Designing a helical minibinder against GrpE

The target is protein GrpE from an unclassified Planctomycetota bacterium: MTHNEMTRPEIQRDTGPPEGPVVPSAQLAGAESRAEAETIKATPPCQEPSIGGLADLLAERDDLVRRLQRVSADYVNYQKRILRDIEQVREFANEDLIKALLPVLDDIDRALGAAEATLPPRDPLLLGLQLVRDKAVAALRQFGLEAIDSLSKPFDPDRHCAVEVDTSGESPPNTVVRETRKGYVLKSRTIRPAMVVVSAAVNANKPTATD

The starting binder has 68 residues: GLTFKEKKQIIKDFLKNIIKRLNLIIKAADDADDDDDDDDSESDVDLKKLKRIIKKIIELLEKLIKIN

Folding the sequences together gives this model.
């Protein structure tokens, strides 16, 4: 009488009763059997599956499937959010270490300036220090660190911090005439603005400071 | 003033201070990452690369001081 059993995929060798604890070892495993047993305990006695009883069971199954599908989608969305959050935490940790290195780069630049001022142009210490500076910058560029090219550029408040105004009139107005500290960009975001001296505005016909 | 030897020594002493600061930065990074050593995941690979770069800079500076 179980014609459907014989037409199912290969593992449907169940000849068990249509109900009860000897549930057909149907494709759905024991979980289906236990759920039906629980339902039978709470349900009025309708032992023979009628068309209405079977339809109710199929509707319940379809509802459970929809609920599982929703939970699965929620779980996938949760996983995507967690991965995004982890990447964001990693980015901040790298940034802190890179920020701690910026004063070291400043000190290397200071040492290089001192060597250039006091040693011959071909001195091995000077040349070696230039090489170290270049290698350090190149290595950090792989993480997206770039020095801001400030000198002789128009002042940009997103990249520069003006700490002094040059009133000499030797440069076009609102132009960076000197860089007192390098600024840096990490992956398109300014992590430290350059400290710069900016030329005075066009209308610099102010009284002279020297009288 | 100062002889070339004295000027070089001043610069080398400054480089030694840079090396000290770099070592402190590595130590601080290691202390901040003081979870179990097995907690390192692929997400920490960039931090390990940064530490390796710092150690390379130290090596180059030490070599530069030693040669000169």
């Amino acid at each position: 009488m179980t014609h459907n059993e014989m037409t199912r995929p290969e593992i449907q060798r169940d000849t068990g009763p249509p109900e009860g604890p000897v549930v057909p070892s149907a494709q759905l495993a024991g979980a289906e059997s236990r759920a039906e047993a629980e339902t039978i305990k709470a349900t009025p006695p309708c032992q023979e599956p009628s068309i209405g009883g079977l339809a109710d069971l199929l509707a319940e199954r379809d509802d459970l499937v929809r609920r599982l599908q929703r939970v699965s989608a929620d779980y996938v969305n949760y996983q995507k959010r967690i991965l995004r959050d982890i990447e964001q935490v990693r980015e901040f940790a790298n940034e802190d270490l890179i920020k701690a290195l910026l004063p070291v780069l400043d000190d290397i630049d200071r040492a290089l300036g001192a060597a250039e001022a006091t040693l011959p142009p071909r001195d091995p210490l000077l040349l070696g220090l230039q090489l170290v500076r270049d290698k350090a910058v190149a290595a950090l560029r792989q993480f997206g660190l770039e020095a801001i090219d400030s000198l002789s550029k128009p002042f940009d408040p997103d990249r520069h911090c003006a700490v002094e105004v040059d009133t000499s009139g030797e440069s076009p107005p609102n132009t960076v005439v000197r860089e007192t500290r390098k600024g840096y960009v990490l992956k398109s975001r300014t992590i430290r603005p350059a400290m710069v001296v900016v030329s005075a505005a066009v209308n610099a016909n102010k009284p002279t400071a020297t009288d | 003033g100062l002889t070339f030897k004295e000027k070089k020594q001043i610069i080398k002493d400054f480089l030694k201070n840079i090396i000290k600061r770099l070592n402190l930065i590595i130590k601080a990074a290691d202390d901040a990452d003081d979870d179990d050593d097995d907690d390192d995941s692929e997400s920490d690979v960039d931090l390990k690369k940064l530490k390796r770069i710092i150690k390379k800079i130290i090596e180059l500076l030490e070599k530069l001081i030693k040669i000169n």

The site is a largely helical surface of GrpE. Nonpolar side chains such as L97, L101, V104, L125, V132 and F143 make up much of it, with the charged R90, D107 and D123 around them. The binder lays two helices against it, joined by an acidic loop. Residues numbered up to 68 below are the binder's, and higher numbers are GrpE's. All structures and binding effects here are computed, not measured. Each design is built on, and compared with, the best so far, the incumbent.

The first design makes R21→Q, D46→S and L64→N, and it ranks lower. R21 had a salt bridge to D107 and D46 a hydrogen bond to N94, and both replacements only graze the target. N64 hydrogen-bonds to the L125 backbone, but it gives up the leucine's contact with L129, and N68 loses its own bond to that backbone. Any of these losses could contribute.

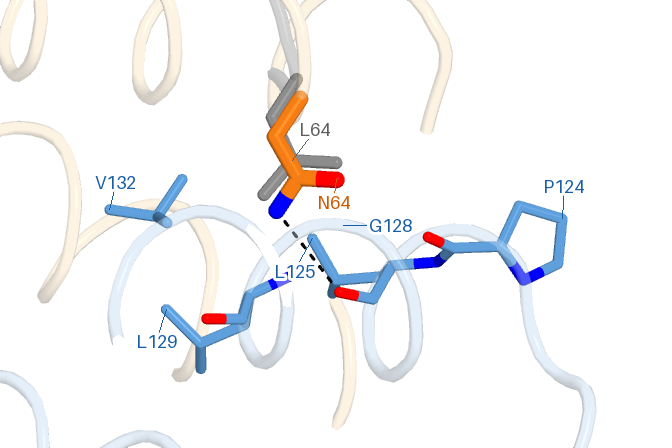
L64→N near P124, L125, G128 and L129, with the old side chain gray, the new one orange and target residues blue. Each close-up shows one of several predicted models, with close polar atoms joined by dashes; some don't hold up in repeat predictions, and the text doesn't count them.

With D35→Q alone, predicted binding is stronger. Neither side chain at this loop position makes steady contact with GrpE, so the contacts do not explain the gain. Removing a charge from a crowded run of aspartates may ease repulsion within the loop. This design becomes the incumbent.

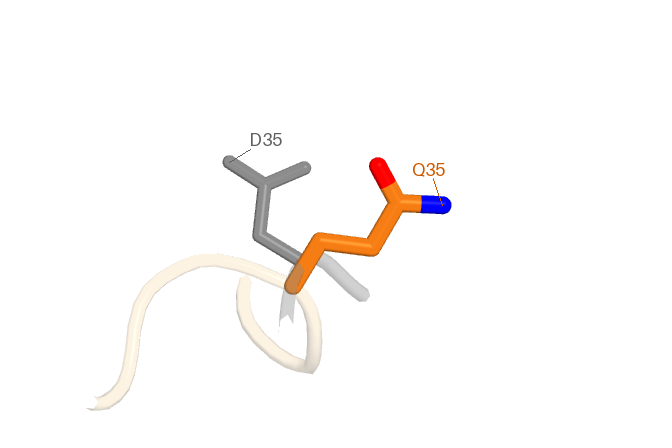
D35→Q, with no target residue close enough to draw.

G1→S leaves predicted binding essentially unchanged. The first residue has no lasting contact with the target in either form. Elsewhere F14 loses touch with R110, at no evident cost, and the incumbent stays.

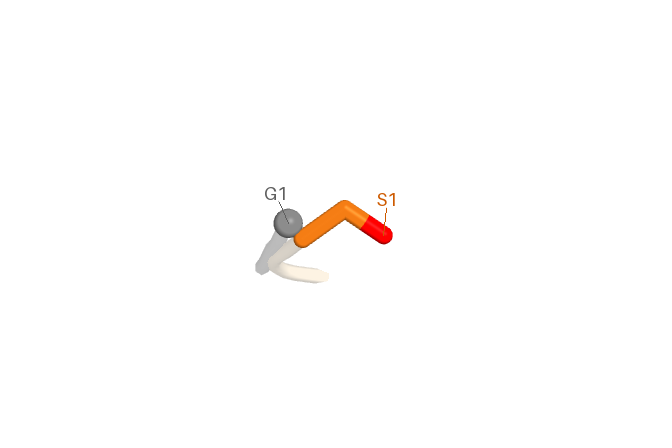
G1→S, with no target residue within drawing range.

The design combining L15→Q, I25→G and L60→V ranks far lower. It cannot be placed reliably on the target, so only the old contacts are informative. L15 lay against L129, while I25 and L60 touched GrpE lightly. A polar group beside a leucine and a glycine within a helix are both plausible liabilities.

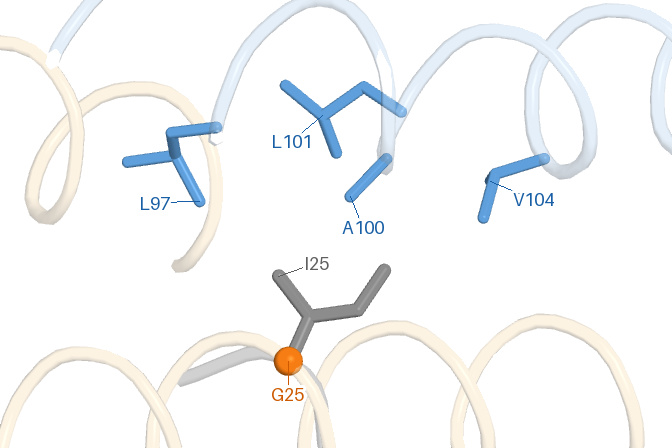
I25→G overlaid on the incumbent's pose, near L97, A100, L101 and V104.

After F14→Y, L50→M and L60→F, predicted binding is weaker. Y14 keeps the phenylalanine's neighbors and adds hydrogen bonds to D107 and R110. M50 meets L97, I98 and F143 as the leucine did, and F60 rests on K135. The contacts offer no clear cause for the decline, and the added hydrogen bonds do not make a better design.

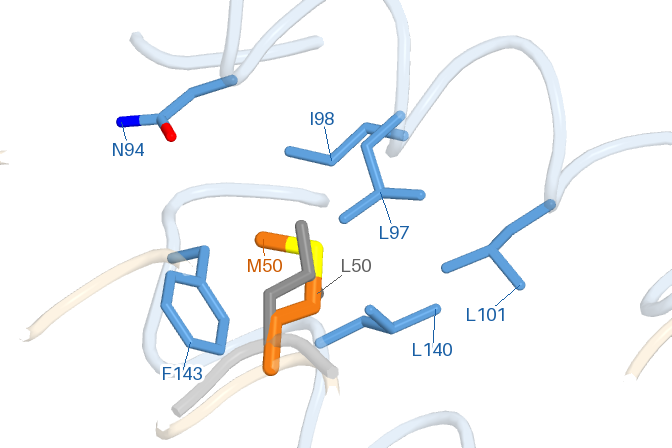
L50→M among N94, L97, I98, L101, L140 and F143.

A29→Y, L47→T and L50→W together give much weaker predicted binding. Y29 reaches D96 and L97, T47 hydrogen-bonds to N94, and W50 trades L97 for L140. Meanwhile L15 comes off L129 and I54 off L97, which suggests that the large rings disturb the seating of the helices.

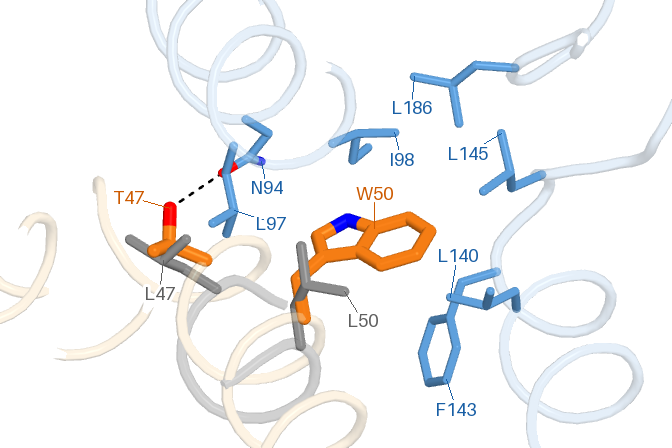
L50→W and L47→T near N94, L97, I98, L140 and F143.

For K7→L, L50→I and I53→Q, predicted binding is sharply reduced, and no dependable model of the complex emerges. K7 had leaned on T118, while L50 and I53 shared F143. A differently branched side chain at 50 and a polar one at 53 could both spoil that hydrophobic cluster.

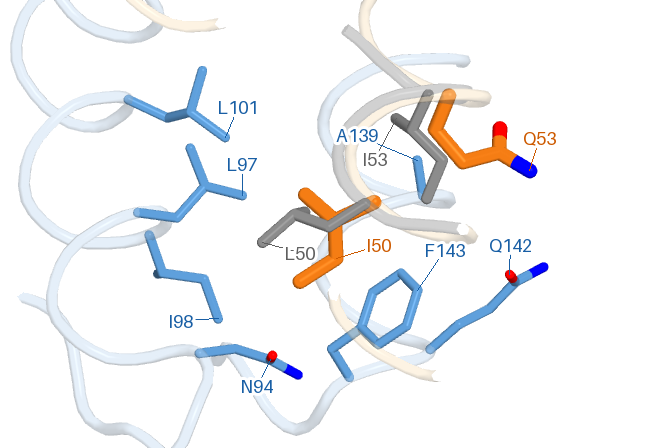
L50→I and I53→Q near L97, I98, A139 and F143.

The design with I11→V, I18→V and R21→Q ranks lower. Each valine is a carbon shorter than isoleucine, and V11 loses L119 while V18 loses D107. Q21 offers D107 a hydrogen bond in place of the salt bridge and leaves V104. Weakened contact around D107 is a reasonable suspect, though no change is isolated.

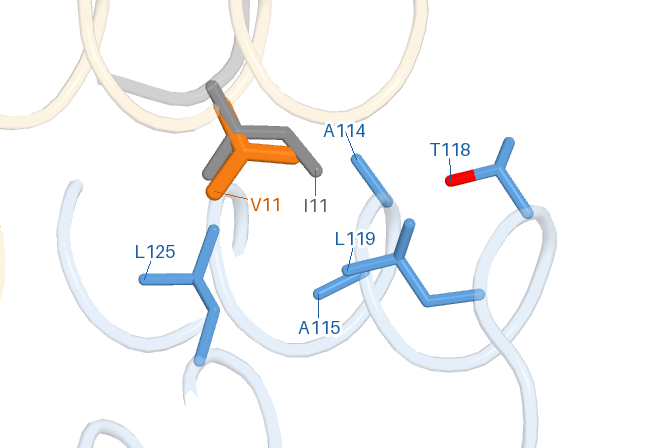
I11→V near A114, A115, T118, L119 and L125.

With F4→L, K8→R and D44→E, predicted binding is improved. L4 keeps P120, and R8 keeps the salt bridge to D123 and the contact with L125, though both let go of L119. E44 stays clear of GrpE, and elsewhere L60 gains V132 while R21 leaves V104. Arginine may pair better with the aspartate, and glutamate favors helices more than aspartate does, but the credit cannot be divided. All three pass into the new incumbent.

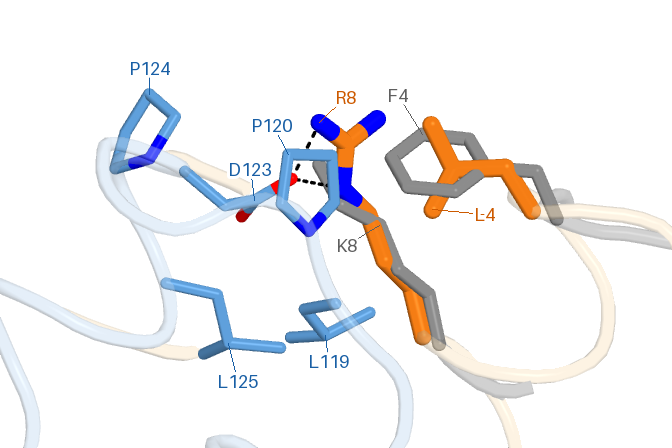
K8→R and F4→L near L119, P120, D123, P124 and L125.

The design carrying D33→E, D46→T and L61→F ranks about level with the incumbent. Position 33 remains away from the target, T46 keeps F143, and F61 adds I108 to the leucine's contact with V132. The extra reach brings no net gain, and none of the changes is kept.

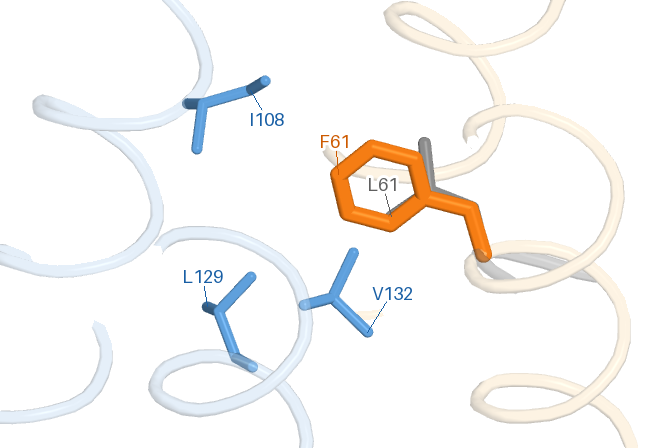
L61→F beside I108, L129 and V132.

I11→L, R21→K and L47→V look conservative, and the design ranks far lower. L11 exchanges A114 for L119, K21 still pairs with D107, and V47 skims the surface much as L47 did. L60 also leaves V132. Such modest shifts do not account for so large a drop, although side-chain shape may matter more than the list of neighbors shows.

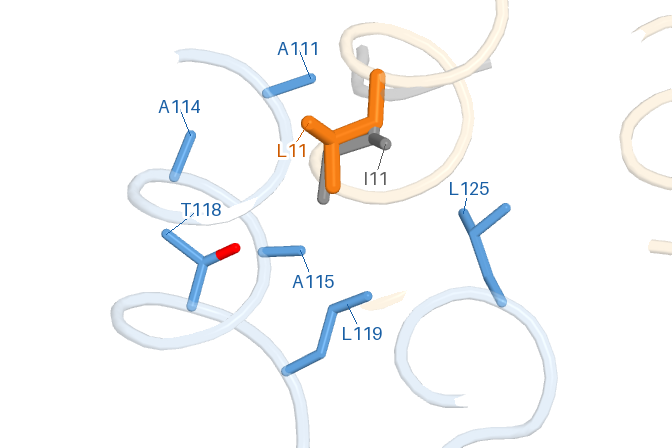
I11→L near A111, A114, A115, T118, L119 and L125.

Predicted binding is much weaker with K12→D, I53→H and I57→L, and the binder's position becomes uncertain. K12 had only brushed L125, but I53 covered A139 and F143, and I57 sat over A136. A polar ring and an altered branch may fit this nonpolar stretch poorly.

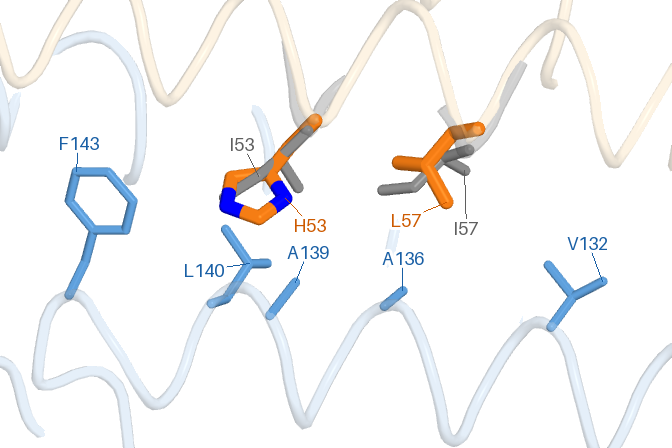
I53→H and I57→L overlaid on the incumbent's pose, near V132, A136, A139, L140 and F143.

The design with I11→K, I25→M and K49→Y ranks far lower and has no trustworthy placement. I11 had nestled against A114, A115 and L125, where a lysine charge would probably be costly to bury. The changes to I25, lightly engaged near L101, and K49, beside F143, could also contribute.

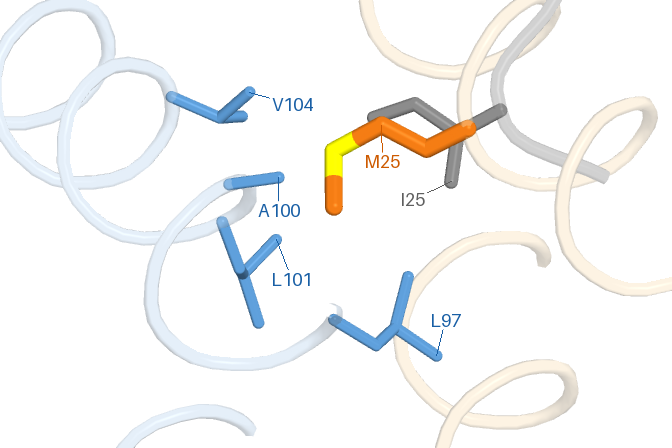
I25→M near L97, A100, L101 and V104.

L4→V, R8→W and D46→H leave predicted binding greatly reduced, with the docking too uncertain to read. L4 had touched P120 and D46 had touched F143. Tryptophan cannot reproduce the salt bridge from R8 to D123, a plausible but unproven cause.

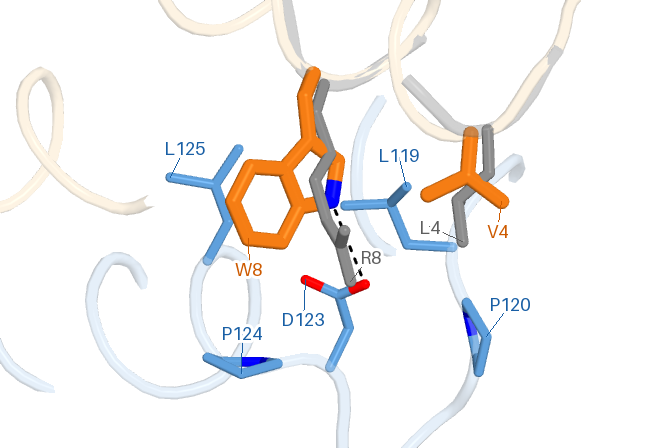
R8→W and L4→V near L119, P120, D123, P124 and L125.

With K7→R, A32→M and D37→I, predicted binding is much stronger. R7 keeps the lysine's contact with T118 and adds a hydrogen bond to its backbone. Positions 32 and 37 previously had no steady partners, but M32 now lies across A93, N94 and L97, and I37 rests against R90. L50 and I54 leave L97, and E42 comes near the like-charged E87. The gain may come from securing both ends of the site, though no single change can claim it. This is the new incumbent.

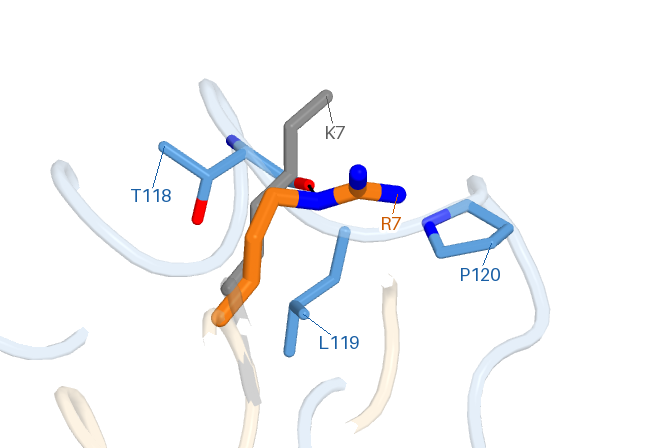
K7→R beside T118, L119 and P120.

I53→V, made alone, ranks lower. Valine retains A139 and F143 but no longer reaches L140. Farther off, M32 loses N94 and L97, while A29, L50 and I54 move onto L97. Removing one carbon seems to underfill this spot and shift the binder's seating, so I53 stays.

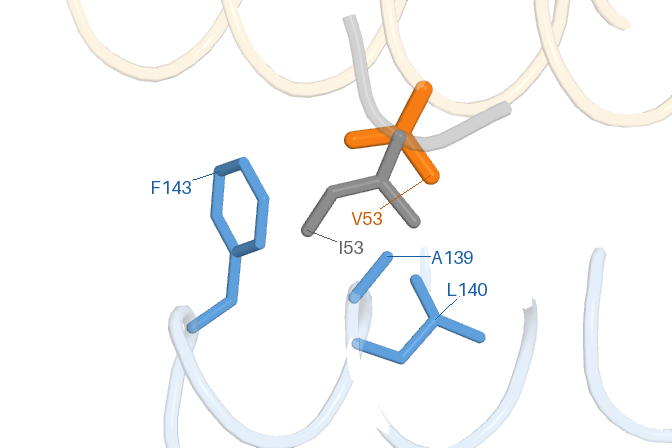
I53→V against A139, L140 and F143.

For I11→V, K16→R and L61→F, predicted binding is about unchanged. V11 swaps A114 for L119, position 16 remains out of contact, and F61 adds I108 and L129, while I54 loses L101. Valine at 11 is evidently tolerable in this company, which cautions against blaming it for the earlier decline. The incumbent stands.

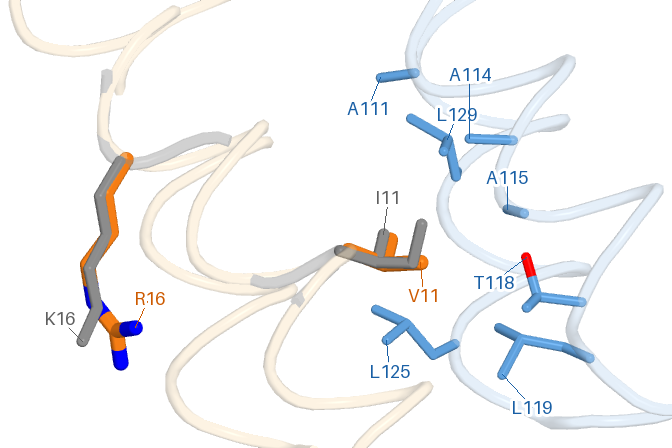
I11→V and K16→R, with nearby target residues including A114, A115, L119, L125 and L129.

The best design overall carries F4→L, K7→R, K8→R, A32→M, D35→Q, D37→I and D44→E. It ranks far higher than the start, and its interface is predicted with confidence: GLTLKERRQIIKDFLKNIIKRLNLIIKAADDMDDQDIDDDSESEVDLKKLKRIIKKIIELLEKLIKIN

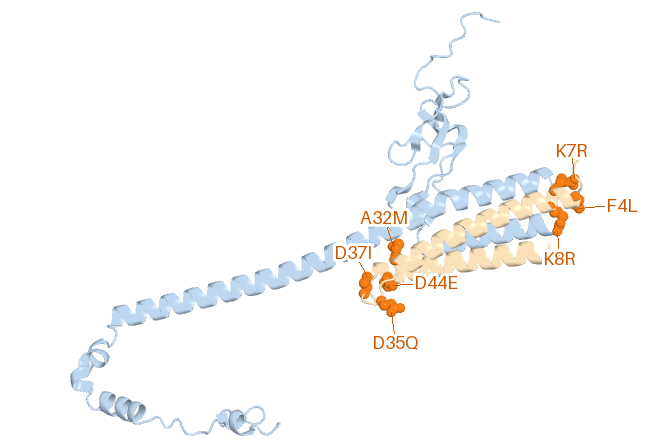
The final complex, with GrpE pale blue, the binder pale orange and side chains that differ from the start as orange spheres.

The predictions favor a binder that covers GrpE's nonpolar surface with closely fitting hydrophobic side chains. On the first helix these are I11 against A114, A115 and L125, F14 over A111, L15 at L129, I18 at I108, L22 at V104 and I25 at L101. On the second they are L50 and I53 at F143, I54 at L101, I57 at A136, L60 and L61 at V132, and L64 at L125 and L129. The evidence is most direct at 53, where isoleucine outranks valine, while 61 appears to accept phenylalanine.

Around that core, the favored design uses arginines, with R8 pairing with D123, R21 with D107 and R7 with the T118 backbone. It also extends nonpolar contact toward L97 and R90 through M32 and I37, and has a neutral residue at 35. The predictions argue against polar or charged residues in the core, glycine within a helix, and replacing L50, R8 or R21, though these cautions come from designs with several changes at once. Extra bulk or hydrogen bonds do not by themselves promise stronger predicted binding.